Mutational analysis of an antibody Fv designed against an MmcQ-like protein

The target is an MmcQ-like protein from Lactiplantibacillus. The site is a largely helical surface bordered by loops, where charged and polar side chains lie among hydrophobic ones. All structures are computed, and every verdict on binding is a prediction drawn from a modelled interface, not a measurement.

Target sequence: MTEKELIQLVLDQTDGELSFPFNRPGQKSTVIFSVIKHRSNHKIIAMVYTQKGQVLIDVKLTPAQNDELRLSAGVEPGYHMNNRYWTTIKVNDTVVSHTELTNIILESARLTR

Starting design: VH: EVQLVQSGAEVKKPGASVKVSCKASGYVYNMWWRYWVRQAPGQGLEWIGEIQQQYKLTNFNEKFKSRATLTVDTSTSTAYLELSSLRSEDTAVYYCARFITDAYWGQGTLVTVSS VL: DIQMTQSPSSLSASVGDRVTITCKASQNPLWKPAWFQQKPGKAPKGLIYSPEALWSGVPSRFSGSGSGTDFTLTISSLQPEDFATYYCQQGLNYFQTFGQGTKVEIK

The predicted pose of the binder on its target:
């Protein structure tokens, strides 16, 4: 799954709108963060980026959901986000299936309403 | 540790229905898919369908869609597969599975369809 | 529909042999195929979810590789407990598809 395909999956499954709030003009950044926010309240649903050749997604879940999910290979505490709630998934190097990834994206959208 | 415990073996006549249960125990949340797979004697694995407990979503292999019903009792974390209009070729071991933190499979339920 | 075709359907091997099993998808499955091991009378057991990702407790002699439509499972030095049937599996957009299986038998 490419970064563009993952961004499109999030946009197709949610009311999200793509933005780039962390990549300001004039700053040198090694990572470009694709931030998908609710159109209605502008809260972040997901953040998609590539780092060290890995396509990554950050999603919001409850602390209890995160405790279970992070037992999975390729699932880690969120980078750059409050990791009690935010979890990073290595979408091309994880046991999380496409069906469960879609389910997780929908849950993040629900929790951020 | 997650465990999936299935109901016991069944013997049915052609034309009957069977209902197989799959209870999840341990640290389990309702958002994860429960998968149903069967294996006829000497044959490979065949996907039947899947159900997601939190939103009660289902997906089916078209082969089974007209005869299979997937349900969930959220209070017991128990998923059910009901297969109607049974035929002798429905004789198989029926498995439930969960693939989120590990590949967890139920122990299997043998369903025998014979006259 | 994505079909998963395994090759060979069966093989005979000795303990210590290097064994390679192939799985070909009819089209790019987008999502990485998984590999499962099944012994007679037992439920399947998960092995691999990416070329280098093993399930917990799976020995390092198991490895996966591949991209696009062509995927392999390799057992670098076959052990007595590795005689089983192996399945590849993919799940694109809620459609779970298994290969027909590869039986690994004692020579």
């Amino acid at each position: 799954m490419t970064e563009k395909e993952l961004i499109q999956l999030v946009l197709d499954q949610t009311d999200g709108e793509l933005s780039f709030p962390f990549n300001r003009p004039g700053q040198k950044s090694t990572v470009i963060f694709s931030v998908i926010k609710h159109r209605s309240n502008h809260k972040i649903i997901a953040m998609v980026y590539t780092q060290k050749g890995q396509v990554l997604i950050d999603v919001k879940l409850t602390p209890a959901q995160n405790d279970e999910l992070r037992l999975s290979a390729g699932v880690e505490p969120g980078y750059h986000m409050n990791n009690r709630y935010w979890t990073t998934i290595k979408v091309n190097d994880t046991v999380v299936s496409h069906t469960e990834l879609t389910n997780i994206i929908l849950e993040s959208a629900r929790l951020t309403r | 540790e997650v465990q999936l415990v299935q109901s016991g073996a069944e013997v049915k006549k052609p034309g009957a229905s069977v209902k197989v249960s799959c209870k999840a125990s341990g640290y389990v949340y309702n958002m994860w898919w429960r998968y149903w797979v069967r294996q006829a004697p000497g044959q490979g694995l065949e996907w039947i369908g899947e159900i997601q407990q939190q939103y009660k979503l289902t997906n089916f292999n078209e082969k089974f869609k007209s005869r299979a019903t997937l349900t969930v009792d959220t209070s017991t974390s128990t998923a059910y597969l009901e297969l109607s209009s049974l035929r002798s070729e429905d004789t198989a071991v029926y498995y439930c599975a969960r693939f989120i933190t590990d590949a967890y499979w139920g122990q299997g339920t043998l369903v025998t369809v014979s006259s | 529909d994505i079909q998963m075709t395994q090759s060979p359907s069966s093989l005979s091997a000795s303990v210590g042999d290097r064994v390679t099993i192939t799985c070909k998808a009819s089209q790019n499955p987008l999502w990485k195929p998984a590999w499962f091991q099944q012994k007679p009378g037992k439920a399947p057991k998960g092995l691999i979810y990416s070329p280098e990702a093993l399930w917990s407790g799976v020995p390092s002699r198991f490895s996966g590789s591949g991209s696009g439509t062509d995927f392999t499972l390799t057992i670098s030095s076959l052990q007595p407990e590795d005689f089983a049937t192996y399945y590849c599996q993919q799940g694109l957009n809620y459609f779970q598809t298994f290969g027909q299986g590869t039986k690994v038998e004692i020579k």

Numbering is sequential along each chain. Antibody residues are marked heavy-chain or light-chain, and all other numbered residues belong to the target.

Step 1 combines Y to V at heavy-chain position 29, in CDR-H1, with L to V at light-chain position 30, in CDR-L1. The starting design has no reliable pose, so the old residues have no assignable contacts. The modelled interface improves greatly, and the variant becomes the running best. Heavy-chain V29 packs against Q65 and E68, and light-chain V30 against M1 and E5. Smaller side chains may let the loops settle onto the helices, although neither mutation can be credited alone.

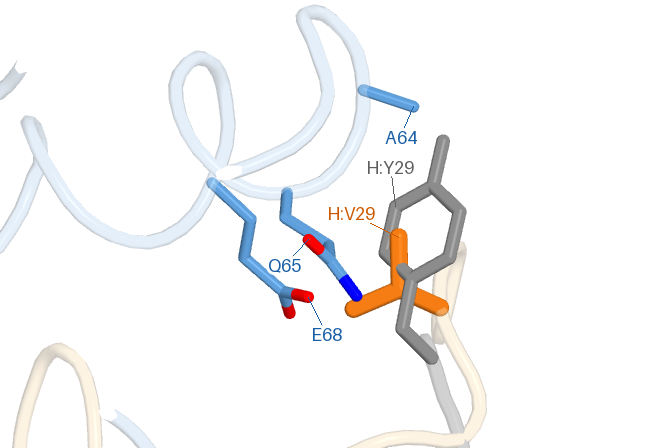
Y to V at heavy-chain position 29 beside A64, Q65 and E68, with the old side chain gray, the new one orange and target residues blue. The close-ups each come from a single predicted structure, whose polar contacts are dashed; a bond that most other predictions lack is treated as absent in the text.

Step 2 changes the heavy chain twice: Y to W at position 55, in CDR-H2, and I to V at position 100, in CDR-H3. The tyrosine hydrogen-bonds to E107 and rests on R110, while the isoleucine lies against L69 and E100. The pair underperforms the running best in silico. Tryptophan keeps the R110 contact but loses the hydrogen bond, and valine only grazes L69, S72, V95 and E100. The missing hydroxyl, the looser packing or both may be responsible.

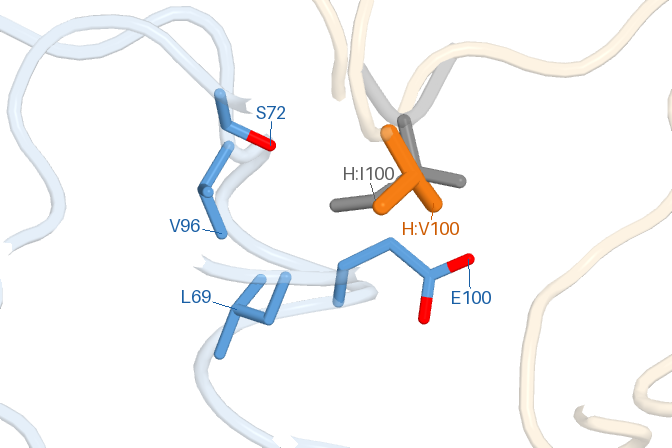
I to V at heavy-chain position 100, with L69, S72, V96 and E100.

Step 3 is Q to R at heavy-chain position 54, in CDR-H2, where glutamine lightly contacts Q65 and E107. The modelled interface deteriorates, even though arginine forms a salt bridge with E107. The cost of accommodating a longer, charged side chain near R110 may outweigh that gain.

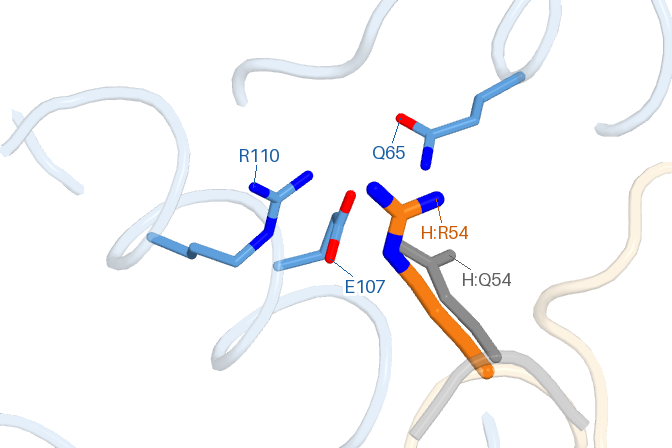
Q to R at heavy-chain position 54, with Q65, E107 and R110.

Step 4 introduces W to S at light-chain position 31, in CDR-L1, whose indole covers M1, V96, S97, H98 and L101. In silico, the variant underperforms. Serine merely brushes H98, while heavy-chain V29 loses its packing with E68 and light-chain V30 with M1. A new hydrogen bond from light-chain K32 to the V91 backbone apparently cannot replace the broad surface of the ring.

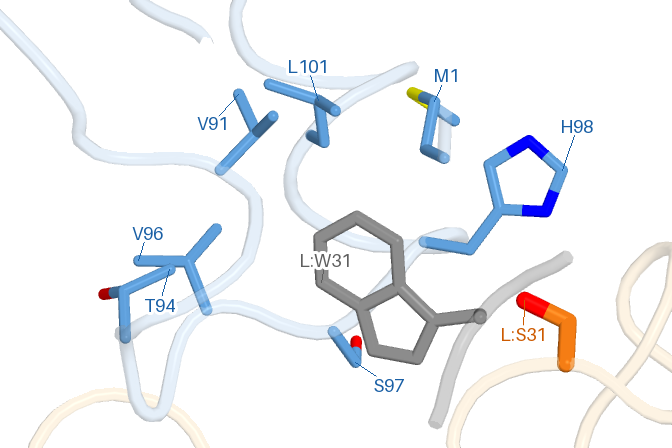
W to S at light-chain position 31, with target residues including M1, V96, S97, H98 and L101.

Step 5 is M to H at heavy-chain position 31, in CDR-H1. Methionine nestles among L61, Q65, N103, I104 and E107, and its backbone hydrogen-bonds to N103. The modelled interface deteriorates sharply, leaving no dependable pose. A rigid, polar ring probably fits poorly where a flexible, nonpolar chain reaches L61 and I104.

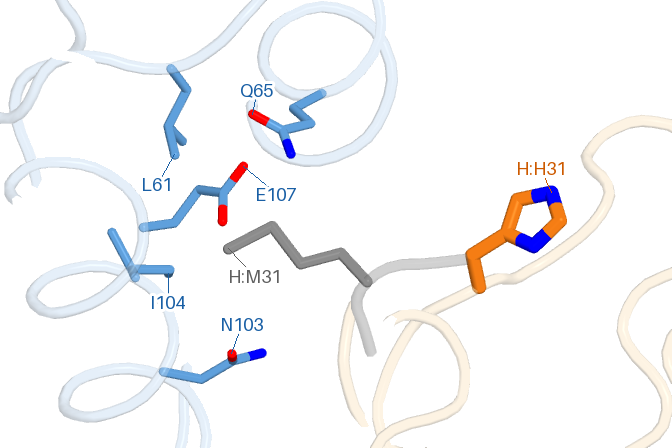
M to H at heavy-chain position 31, overlaid on the earlier pose, with L61, Q65, N103, I104 and E107.

Step 6 pairs W to S at heavy-chain position 33, in CDR-H1, with Y to I at light-chain framework position 49. The tryptophan lies across T99, E100 and N103, with a backbone hydrogen bond to E100, and the tyrosine contacts T94 and V95. This design underperforms in silico. Serine retains only the backbone bond, and isoleucine only the V95 contact. Heavy-chain E50 gains packing and a hydrogen bond with T99, heavy-chain Q52 trades its hydrogen bond to N103 for packing, and light-chain W31 loses L101. Reduced aromatic coverage at either mutated position is a plausible cause.

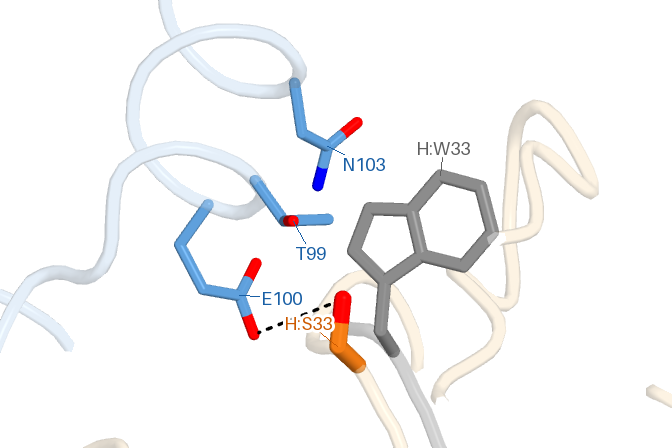
W to S at heavy-chain position 33, with T99, E100 and N103.

Step 7 joins Y to F at heavy-chain position 55 with W to N at light-chain position 31. The tyrosine engages E107 and R110, and the tryptophan spans M1 and the patch around H98. The variant underperforms by a wide margin in silico and cannot be placed with confidence. It lacks both a hydrogen-bonding hydroxyl and a large packing surface, and this step does not separate their effects.

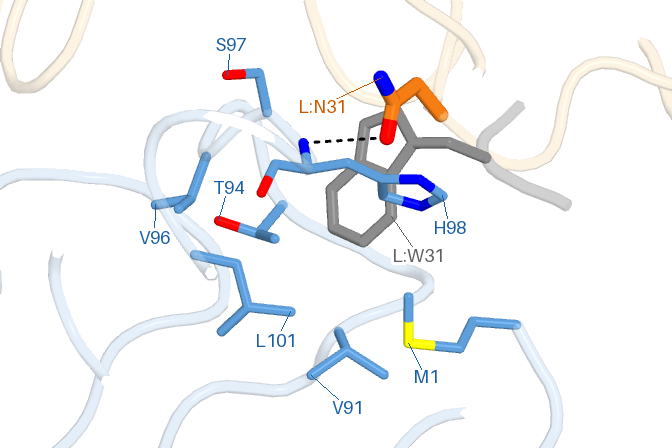
W to N at light-chain position 31, with target residues including M1, V96, S97, H98 and L101.

Step 8 makes two CDR-H1 mutations, V to S at heavy-chain position 29 and W to L at heavy-chain position 33. The valine meets Q65 and E68, and the tryptophan T99, E100 and N103. A large deterioration of the modelled interface follows, with no credible pose. Both substitutions shrink the nonpolar surface, which may leave the loop too little to rest on the helices.

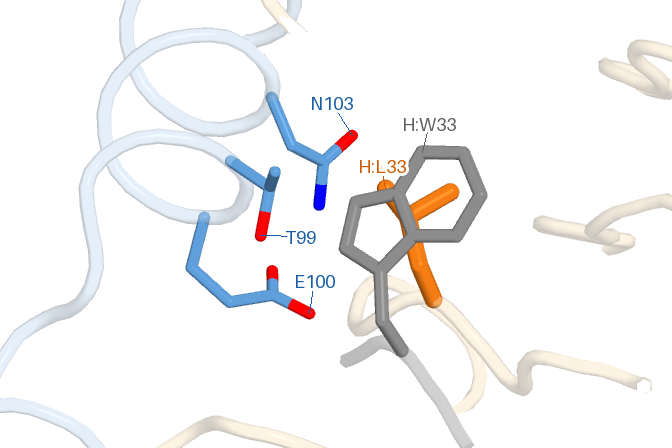
W to L at heavy-chain position 33, with T99, E100 and N103.

Step 9 alters CDR-H3 through R to Y at heavy-chain position 98 and I to H at heavy-chain position 100. The arginine forms a salt bridge with E68, and the isoleucine sits against L69 and E100. The modelled interface deteriorates severely, and the pose becomes uncertain. Tyrosine cannot supply the positive charge, and histidine is a more polar neighbour for L69, so either could contribute.

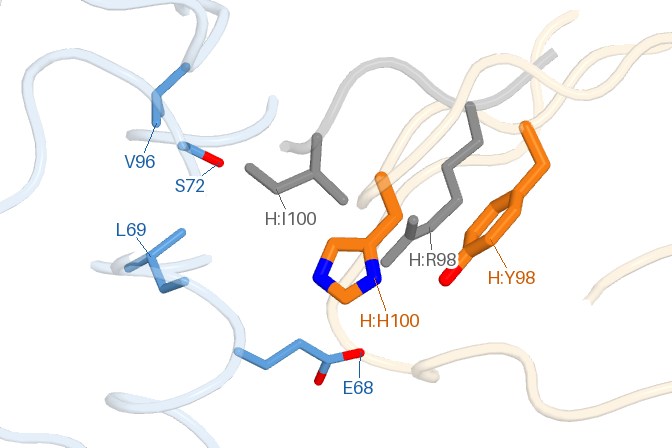
R to Y at heavy-chain position 98 and I to H at heavy-chain position 100, with E68, L69, S72 and V96.

Step 10 combines Y to R at light-chain position 49 with P to L at light-chain position 51, in CDR-L2. The tyrosine rests on T94 and V95, while the proline just reaches N92. The combination strongly underperforms in silico and yields no reliable placement. A charge beside V95, or a loop freed from the constraint of proline, may disturb the fit.

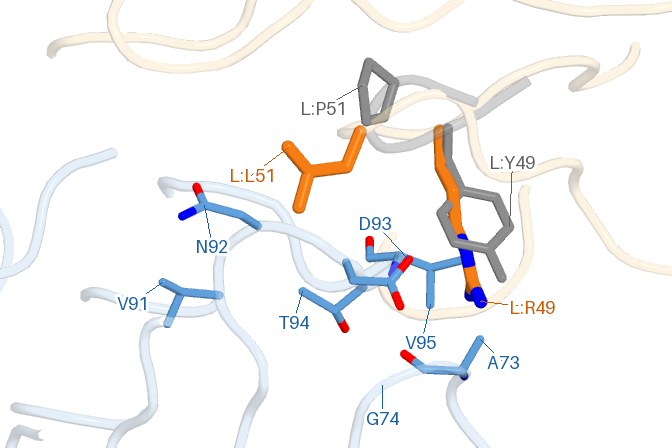
Y to R at light-chain position 49 and P to L at light-chain position 51, overlaid on the earlier pose, with target residues including N92, D93, T94 and V95.

Step 11 is L to V at heavy-chain position 57, a CDR-H2 residue without persistent target contact. The variant outperforms the running best in silico and replaces it. Valine makes no lasting contact either, and light-chain V30 loses its packing with M1, so the contacts do not explain the gain.

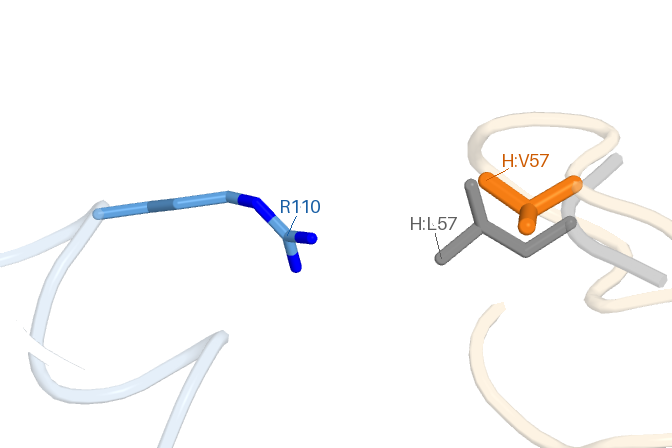
L to V at heavy-chain position 57, with R110.

Step 12 introduces A to K at light-chain position 53, in CDR-L2, where alanine has no regular partner on the target. The modelled interface deteriorates greatly. Lysine forms a salt bridge with D93, but the backbone hydrogen bond from heavy-chain T101 to S72 disappears. The new pairing may shift the antibody at the expense of CDR-H3.

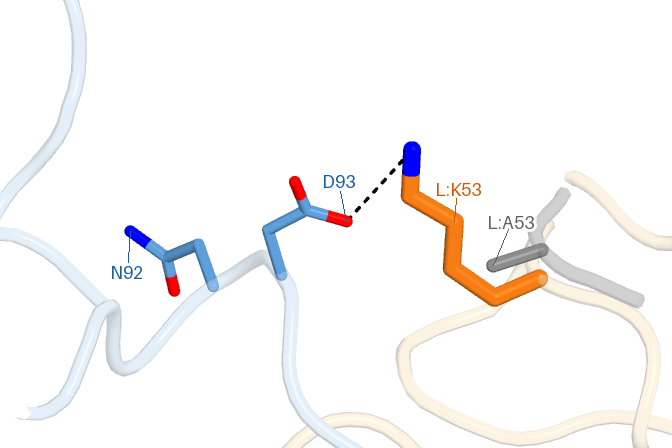
A to K at light-chain position 53, with N92 and D93.

Step 13 is K to F at light-chain position 32, in CDR-L1, where lysine does not consistently touch the target. In silico the design underperforms heavily, with no trustworthy pose. Direct contacts offer no explanation, although a bulky ring might displace the adjacent light-chain W31.

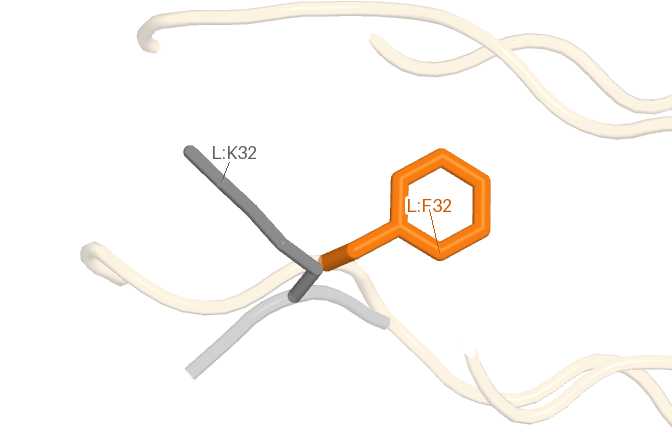
K to F at light-chain position 32, overlaid on the earlier pose, with no target residue close enough to draw.

Step 14 makes the mutation Q to L at heavy-chain position 54, where glutamine skims Q65 and E107. The modelled interface deteriorates steeply, and no clear pose remains. Leucine offers these polar neighbours no hydrogen bonds. Together with the arginine result, this suggests a preference for a neutral, polar side chain.

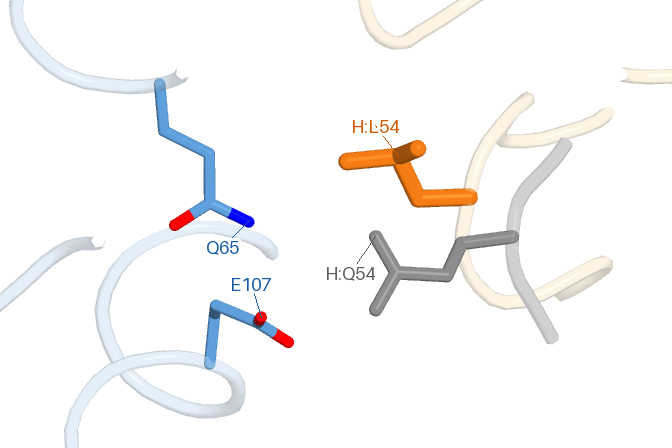
Q to L at heavy-chain position 54, overlaid on the earlier pose, with Q65 and E107.

Step 15 is L to Y at light-chain position 92, in CDR-L3, where leucine makes glancing contact with H98. The modelled interface improves, and the mutation joins the running best. Tyrosine touches H98 just as lightly, leaving the gain unexplained by target contacts.

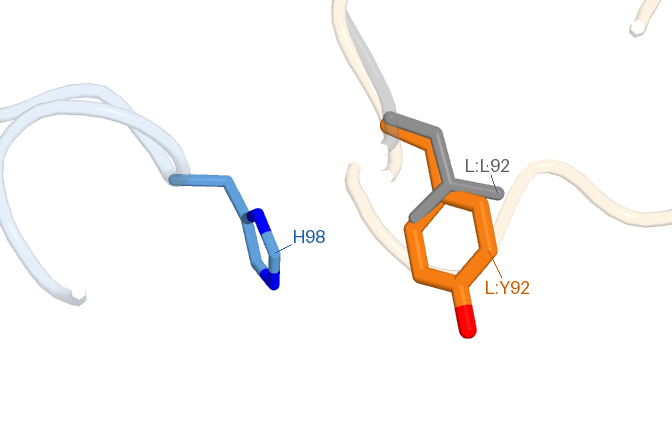
L to Y at light-chain position 92, with H98.

Step 16 applies Y to F at heavy-chain position 55 alone. In the running best, this tyrosine hydrogen-bonds to and packs against both E107 and R110. The variant greatly underperforms in silico and has no well-defined pose. Only the hydroxyl is removed, which points to its hydrogen bonds and could also account for step 7. Tryptophan keeps a pose in step 2 without those bonds, perhaps because its larger ring partly compensates.

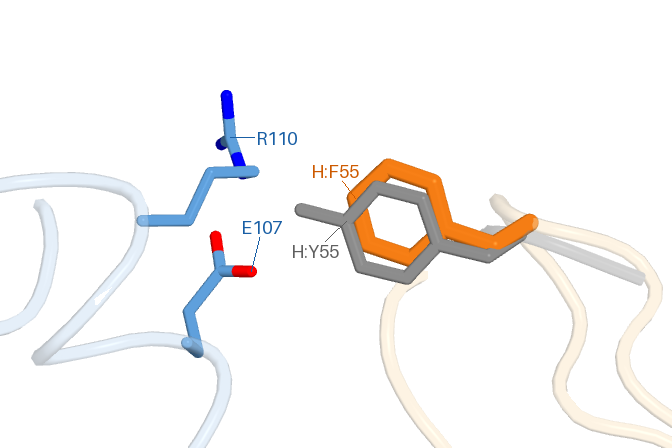
Y to F at heavy-chain position 55, overlaid on the earlier pose, with E107 and R110.

Step 17 is N to T at heavy-chain position 30, a CDR-H1 residue with no sustained target contact. The modelled interface deteriorates drastically, and the antibody is no longer reliably placed. Contacts do not account for this, but a beta-branched residue might reshape the loop between heavy-chain V29 and heavy-chain M31.

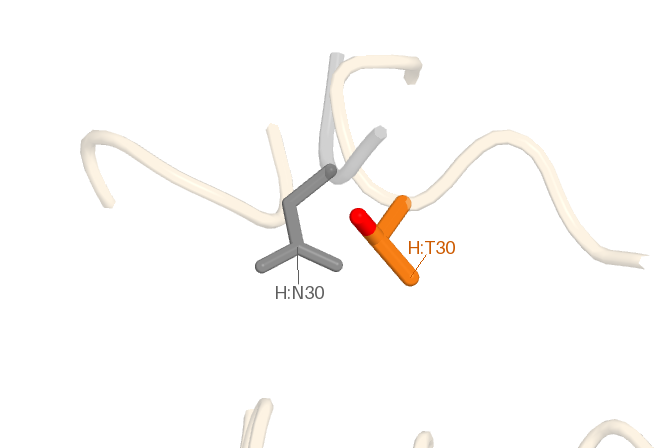
N to T at heavy-chain position 30, with no target residue close enough to draw.

The best design overall comes from step 15. It carries Y to V at position 29 and L to V at position 57 in the heavy chain, with L to V at position 30 and L to Y at position 92 in the light chain. It far outperforms the start in silico, although confidence in its predicted interface is only moderate.

Final design: VH: EVQLVQSGAEVKKPGASVKVSCKASGYVVNMWWRYWVRQAPGQGLEWIGEIQQQYKVTNFNEKFKSRATLTVDTSTSTAYLELSSLRSEDTAVYYCARFITDAYWGQGTLVTVSS VL: DIQMTQSPSSLSASVGDRVTITCKASQNPVWKPAWFQQKPGKAPKGLIYSPEALWSGVPSRFSGSGSGTDFTLTISSLQPEDFATYYCQQGYNYFQTFGQGTKVEIK

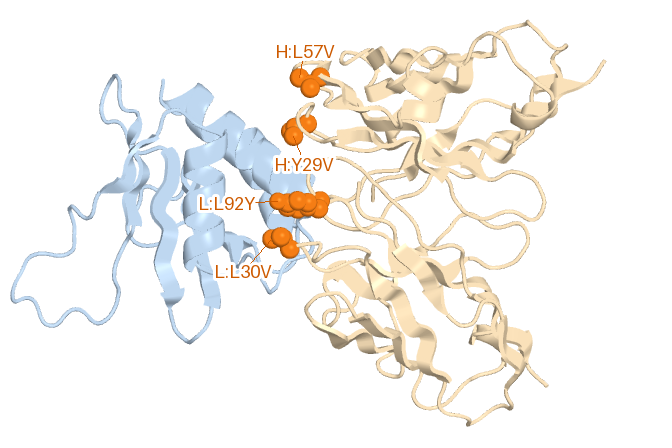
The final complex, with the target pale blue, the antibody pale orange and side chains that differ from the start as orange spheres.

The predictions favor a binder that covers this site with nonpolar and aromatic side chains. In the heavy chain, that means a compact valine at position 29 by A64 and Q65, a flexible methionine at 31 reaching L61 and I104, tryptophans at 32 and 33 around E100, and isoleucine at 100 against L69 and V96. In the light chain, tryptophan at position 31 covers M1, H98 and L101, tyrosine at 49 and tryptophan at 55 meet V95, and tyrosine at 94 lies on T99 and T102. The favored polar contacts link heavy-chain R98 and W32 to the target's E68, heavy-chain T101 to S72, heavy-chain Q52 to N103, heavy-chain Q54 to E107, and heavy-chain Y55 to E107 and R110.

Among these positions, single mutations support heavy-chain M31, Q54 and Y55 and light-chain W31, while the rest are inferred from paired mutations or modelled contacts. The predictions favor keeping the heavy-chain Y55 hydroxyl and the large aromatic rings, and avoiding the basic residues tried at heavy-chain position 54 and light-chain position 53 despite their salt bridges. They also favor retaining heavy-chain N30 and light-chain K32, which are sensitive to mutation even without lasting contact with the target.